The target is a bacterial nucleotidyl transferase of the AbiEii/AbiGii toxin family. The nanobody was modelled against a site formed by a loop near the target's N-terminus and two helix ends with the loops that follow them.

Target sequence: MYVFQGVLLSEELDVLKLVAQILDEQEISYMITGSIAANYYTIPRMTRDIDVIVELHSDVIDNTYTAFKSEFYIDRQMISEAIAKQSSFNIIHNKTLVKVDFIVKKDSEYRREEFGRRKRVEIDEASINITAPEDLIISKLYWAKDSHSEMQLRDVKNLSEDLCNINRPYLEKWVKKLGLEKIYEEALK

Starting nanobody: EVQLVESGGGVVQPGGSLRLSCAASGFTYPVLISYWYRQAAGIERELIARITLFGAINYVDSVKGRFTISRDNSENTMYLQMNSLRAEDTGLYYCAKRYWLSEDENIKIWGQGTLVTVSS

A model of the two together, with the target as the first chain:
Amino acid sequence: MYVFQGVLLSEELDVLKLVAQILDEQEISYMITGSIAANYYTIPRMTRDIDVIVELHSDVIDNTYTAFKSEFYIDRQMISEAIAKQSSFNIIHNKTLVKVDFIVKKDSEYRREEFGRRKRVEIDEASINITAPEDLIISKLYWAKDSHSEMQLRDVKNLSEDLCNINRPYLEKWVKKLGLEKIYEEALK
Amino acid sequence: EVQLVESGGGVVQPGGSLRLSCAASGFTYPVLISYWYRQAAGIERELIARITLFGAINYVDSVKGRFTISRDNSENTMYLQMNSLRAEDTGLYYCAKRYWLSEDENIKIWGQGTLVTVSS
Repeated sequence: MYVFQGVLLSEELDVLKLVAQILDEQEISYMITGSIAANYYTIPRMTRDIDVIVELHSDVIDNTYTAFKSEFYIDRQMISEAIAKQSSFNIIHNKTLVKVDFIVKKDSEYRREEFGRRKRVEIDEASINITAPEDLIISKLYWAKDSHSEMQLRDVKNLSEDLCNINRPYLEKWVKKLGLEKIYEEALK
Repeated sequence: EVQLVESGGGVVQPGGSLRLSCAASGFTYPVLISYWYRQAAGIERELIARITLFGAINYVDSVKGRFTISRDNSENTMYLQMNSLRAEDTGLYYCAKRYWLSEDENIKIWGQGTLVTVSS
């Protein structure tokens, strides 16, 4: 009996699979990040949040809105604003109230590198794009640098210790370039 | 009582293949991560392959492309298929599994090991 697994992931996993299917059908490039990605790579923990980095531009707003509106609360103006500002918007699955945060990909050297390193994996019979483990570490460090969140730091420690063959030169390069050395040392204590 | 028992070790010539098995019993909680380690004489135990509950697989460079970790549908038996074996693959092979004790607590348990010898 998988008592904690059933509580942690069933609704969120179903919503994730639906979102991934819709994005693939619309040919929108994306990758899963955040706590769901951490659960794939290492020790799972409870999370209600689905975080998706997405490449969107203004000419697909109507198609995106239409593709999601039947099962999700989605706001056309929020999509348009997120694209213009390279920020984020969310959608909410009507039946489960699971929130999906879409983060519009910024066009910077690191963000292009991160997005290009995304992996196609199989999760519960669905094919899904996910962030690489080094970039997931970087993402969690970036979030934790001001908050010092114990959960984010624990995720970094778990990712660092439980994975073999981490690309350490790549990770150390970007930790340095993004000013994350201090928070990274804290996570590994 | 939770137990892991490895099997399938033996003596094989270079270039040969072996399939190791890890039979698990006594688990009542989810297994979160399953591991294969190896230990050559005089060296510390080395993680060589792992698979998570959700199917993420990771290998150390020295075995990538030659070794394949897998598990059955029941998740009670895990395997390591070892192909193109080399002398440096000689050692004691252990399986390990990490599982939940509670929402905030997990532990890692180990098998006894099975010996693999690669020699001509």

All structures here were predicted, and every effect was computed from them rather than measured. Numbering runs sequentially along each chain, not by an antibody scheme.

The first step, I33S/R98N, gave a large predicted loss. In the starting binder, I33 in CDR1 lay against target T42 and I43, and R98 in CDR3 also leaned on that isoleucine. The mutant could not be placed reliably. Shorter polar side chains probably covered this patch poorly, though neither mutation was tested alone.

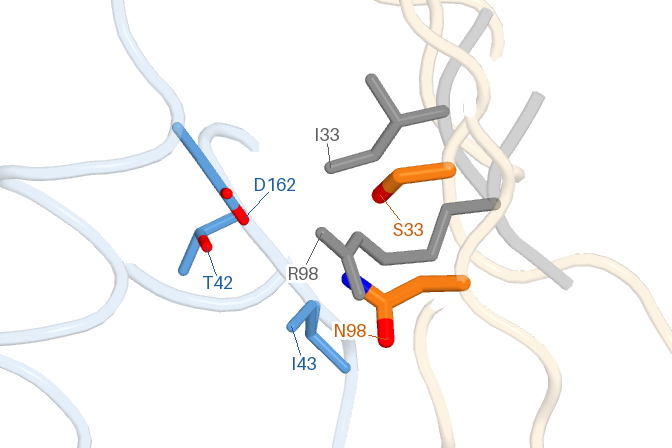
I33S/R98N near target T42, I43 and D162, with old side chains gray, new ones orange and target residues blue. Each close-up shows one of several predicted models, with close polar atoms joined by dashes; the text goes by what most predictions agree on, which may be fewer bonds.

A56L/W100Y was computed to be strongly unfavorable. Binder A56 in CDR2 had rested on target Y40 and Y41, and W100 in CDR3 on target F4, but now no convincing binding mode emerged. Leucine may have crowded the tyrosines, although the smaller ring at 100 could also have mattered.

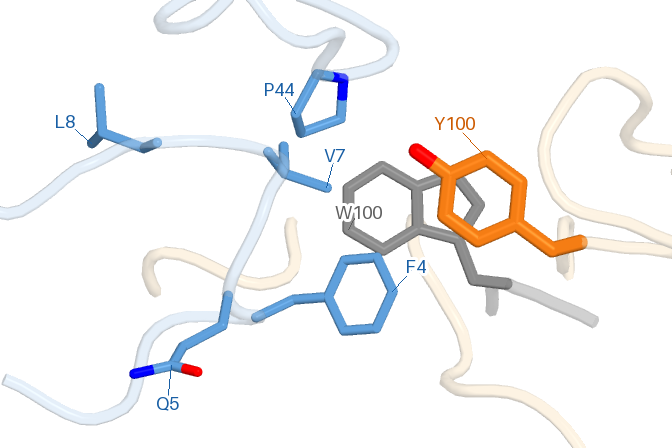
W100Y near target F4, V7 and P44.

N58D, in CDR2, produced a predicted gain and became the running best. Asparagine had hydrogen-bonded to the backbone of target C164, while aspartate reached the backbone of both C164 and N165. A carboxylate is a good acceptor for backbone NH groups, which plausibly suited this loop. Binder R50 also gained a salt bridge to target D162.

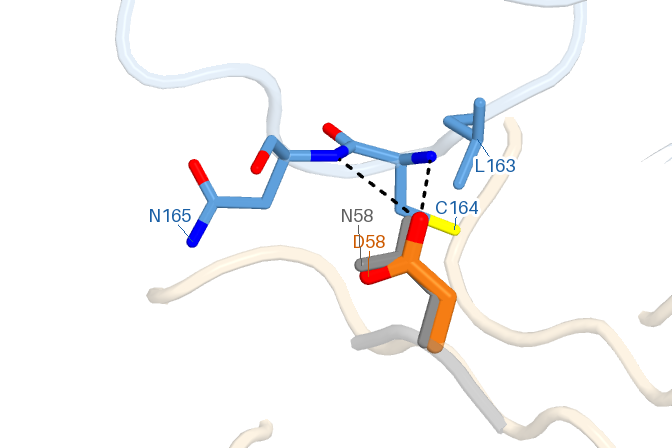
N58D beside target L163, C164 and N165.

On that background, the predicted effect of R98W was negative. Tryptophan met target I43 just as arginine had. Elsewhere, binder F54 picked up target P44 and binder A56 lost target Y41, a trade that does not clearly explain the result.

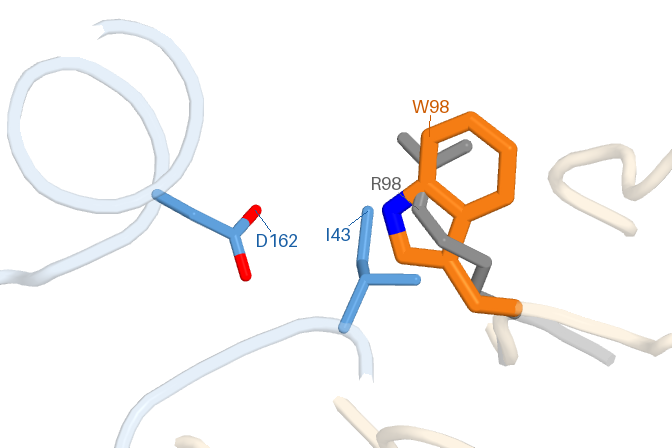
R98W with target I43 and D162.

T52Y led to a large predicted loss. This CDR2 threonine had hydrogen-bonded to the backbone of target Y40 while sitting against Y41. With tyrosine the binder's placement became uncertain, suggesting too little room for the ring.

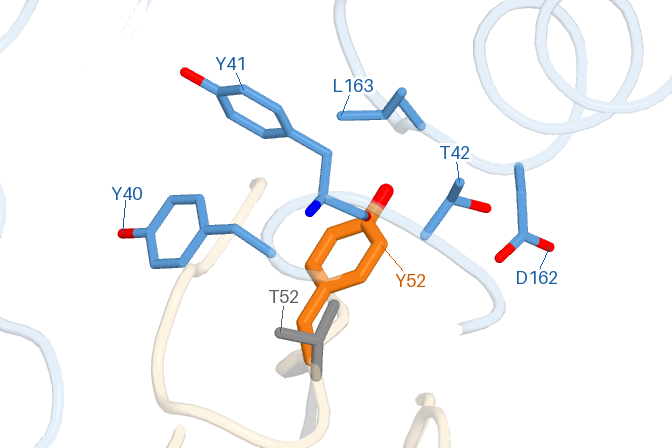
T52Y laid onto the earlier design's pose, near target Y40, Y41 and T42.

W100F was computed to be roughly neutral and was not kept. In the running best, the tryptophan touched target V7. Phenylalanine only grazed target P44, and binder I33 lost target I43. The tryptophan's contact therefore seemed to contribute little.

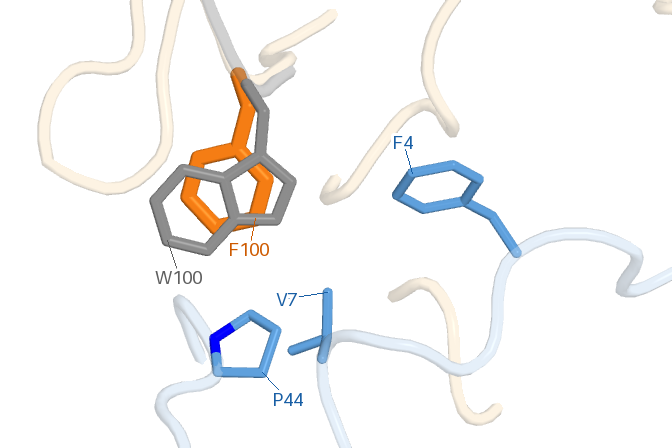
W100F with target F4, V7 and P44.

For G55V/D58V, both in CDR2, the predicted effect was strongly negative. Binder G55 had just brushed target Y40, and D58 had held the backbone of target C164 and N165. The mutant had no dependable pose. Valine's side chain cannot make those hydrogen bonds, and replacing glycine may strain a turn, so either mutation could be responsible.

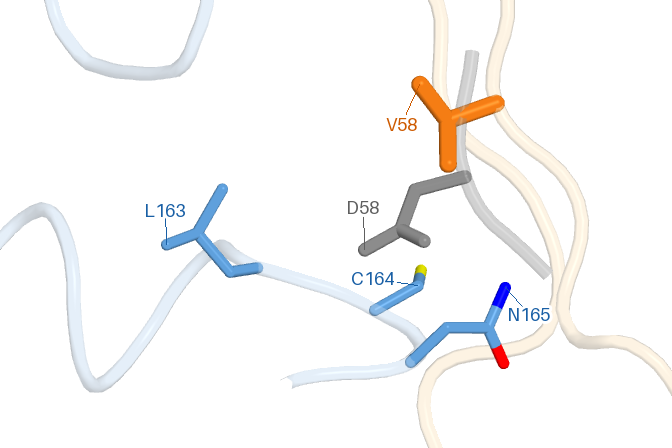
D58V beside target L163, C164 and N165.

Y59M came out as a predicted loss. Both side chains at this CDR2 position only skimmed target C164 and N165, so the effect was probably indirect. Binder R50 lost its salt bridge to target D162, while binder F54 and V60 gained contacts with target P44 and C164, respectively.

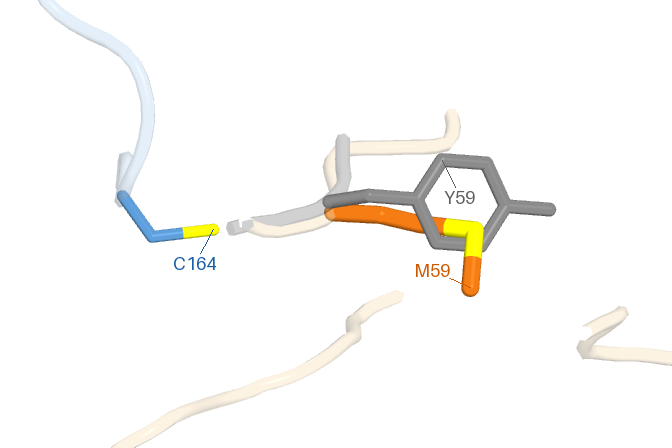
Y59M next to target C164.

A56G/N106T was computed to be favorable, and both mutations joined N58D in the running best. Glycine kept only a faint touch on target Y40, and position 106 in CDR3 gave up a marginal contact with target I43. Binder T52 now packed against target Y40, binder R50 against target Y41, and framework L47 against target D162. Removing the methyl may have let CDR2 settle onto the tyrosines, but neither mutation was isolated. R50 also lost its salt bridge and its packing with target D162 and L163, so these appeared dispensable.

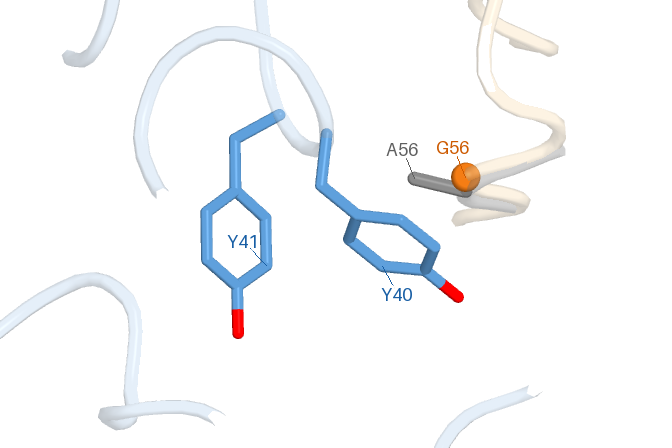
A56G beside target Y40 and Y41.

A large predicted loss followed from R50Y. The CDR2 arginine had bridged two target segments by hydrogen-bonding to the backbones of Y41 and D162. Tyrosine kept only the first bond, although it lay along target D162 to C164, and binder Y35 and L47 stopped packing against D162. A single hydroxyl apparently could not replace the several donors of a guanidinium group.

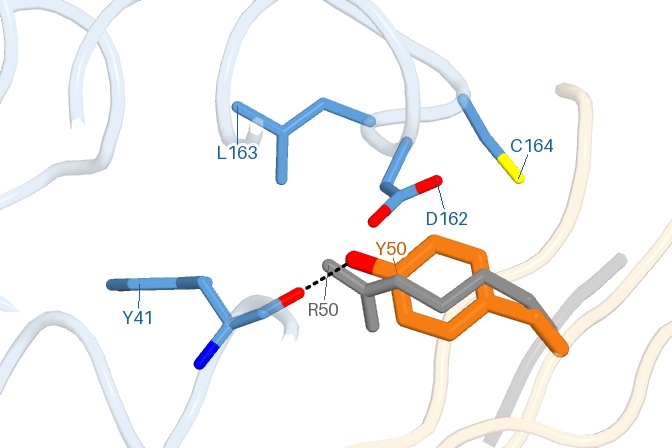
R50Y among target Y41, D162, L163 and C164.

P30I/D58N had a strongly negative predicted effect. Binder P30 in CDR1 had made no consistent contact, whereas D58 had bonded to the backbone of target C164. The mutant could not be positioned with confidence. Reverting 58 undid an earlier gain, and losing proline may also have loosened CDR1.

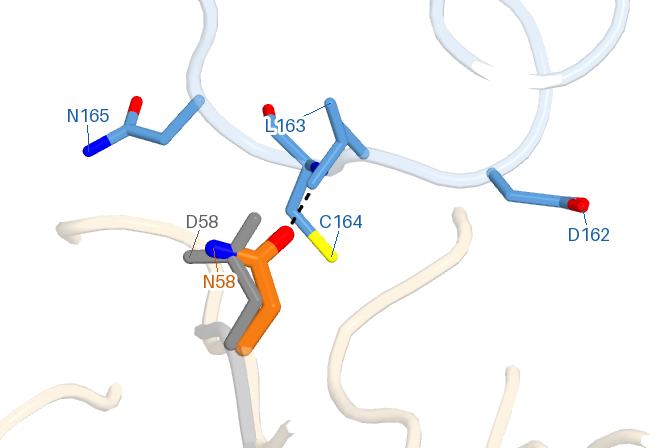
D58N alongside target D162 to N165.

F54N was computed to be highly unfavorable. This CDR2 phenylalanine had nestled among target L9, L13, N39 and Y40, and without it no reliable complex was predicted. A small amide presumably could not fill that largely hydrophobic pocket.

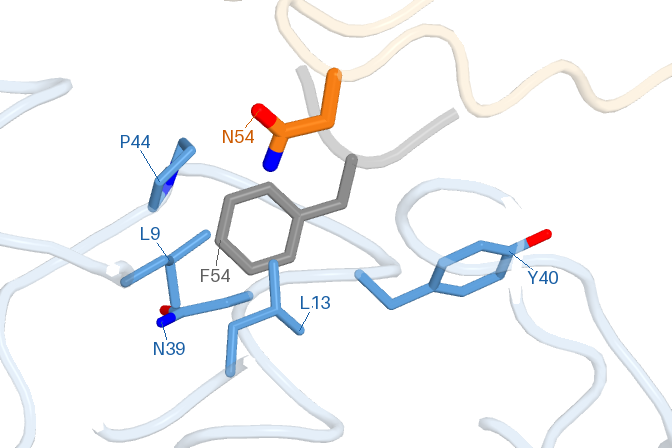
F54N among target L9, L13, N39 and Y40.

The step T52R/L53W, in CDR2, brought a large predicted loss. Arginine retained the backbone bond to target Y40 but lost Y41, and tryptophan touched target P44 where leucine had reached both F4 and P44. The binder shifted, bringing its W100 onto target P44 and pulling its I33 off target T42 and I43. Excess bulk at 52 would fit the T52Y result, though the tryptophan may share the blame.

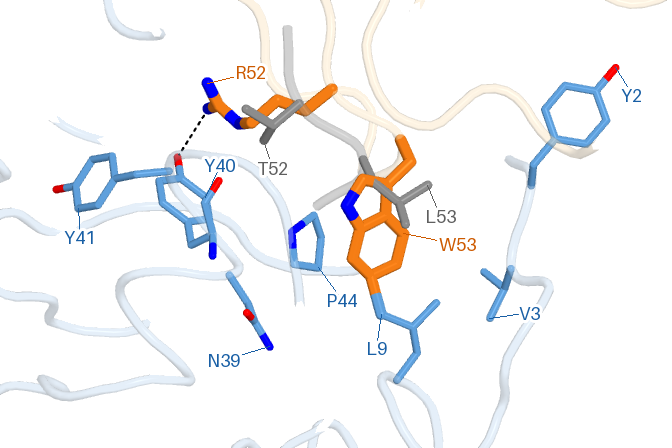
T52R/L53W near target N39, Y40, Y41 and P44.

With I33D/R98Q, the predicted effect was strongly negative. Binder I33 had covered target T42 and I43, with R98 helping on the latter, and the mutant found no trustworthy pose. As with I33S/R98N, shorter polar groups probably suited this patch badly, but the two positions again changed together.

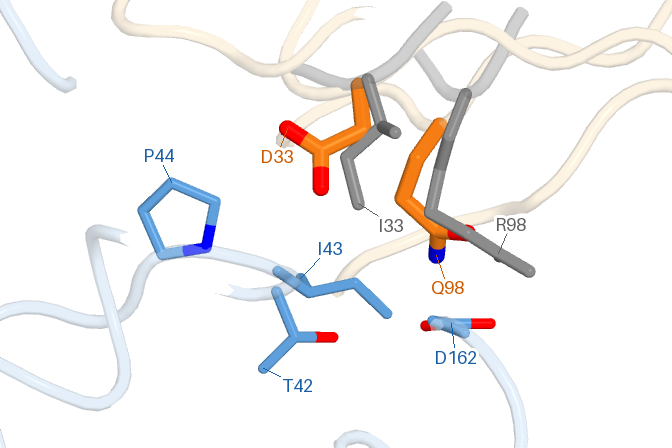
I33D/R98Q near target T42, I43 and D162.

L53Y yielded a predicted gain and was carried forward. Tyrosine preserved leucine's contacts with target F4 and P44, added packing against L8, and hydrogen-bonded to the target backbone at G6 and L8. Binder P30 also came to rest on target F4. The ring likely maintained the hydrophobic fit while delivering a hydroxyl to the N-terminal loop.

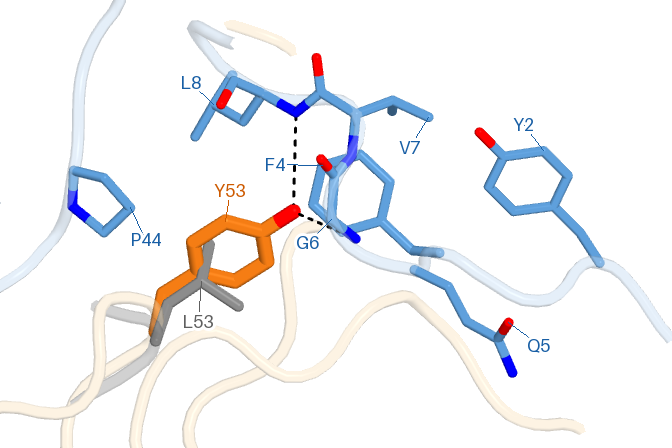
L53Y with target F4, G6, L8 and P44.

The best design overall carried L53Y/A56G/N58D/N106T, a large predicted gain over the start, with an interface modelled at moderate confidence.

Final nanobody: EVQLVESGGGVVQPGGSLRLSCAASGFTYPVLISYWYRQAAGIERELIARITYFGGIDYVDSVKGRFTISRDNSENTMYLQMNSLRAEDTGLYYCAKRYWLSEDETIKIWGQGTLVTVSS

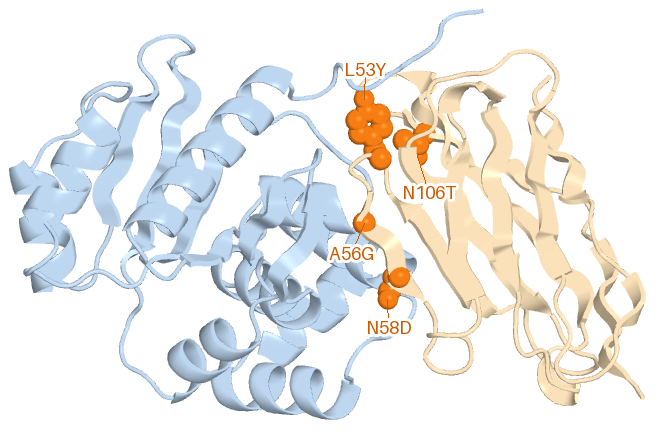
The whole final complex, with the target pale blue, the binder pale orange and side chains that differ from the start as orange spheres.

For this target, the predictions favored a binder that grips exposed backbone, mainly through CDR2. That meant arginine at 50 to bridge target Y41 and D162, a compact threonine at 52 for target Y40, tyrosine at 53 for target G6 and L8, and aspartate at 58 for target C164. Around those bonds, they favored phenylalanine at 54 in the pocket by target L9 and L13, and the binder's I33 and R98 together over target I43. Glycine at 56 was preferred, at least when paired with threonine at 106, while position 100 accepted tryptophan or phenylalanine. They argued against bulk at 52, tyrosine at 50, a small polar residue at 54, methionine at 59, tryptophan at 98, and short polar pairs at 33 and 98. Larger side chains at 55 and 56 also looked risky, though only double mutants tested them.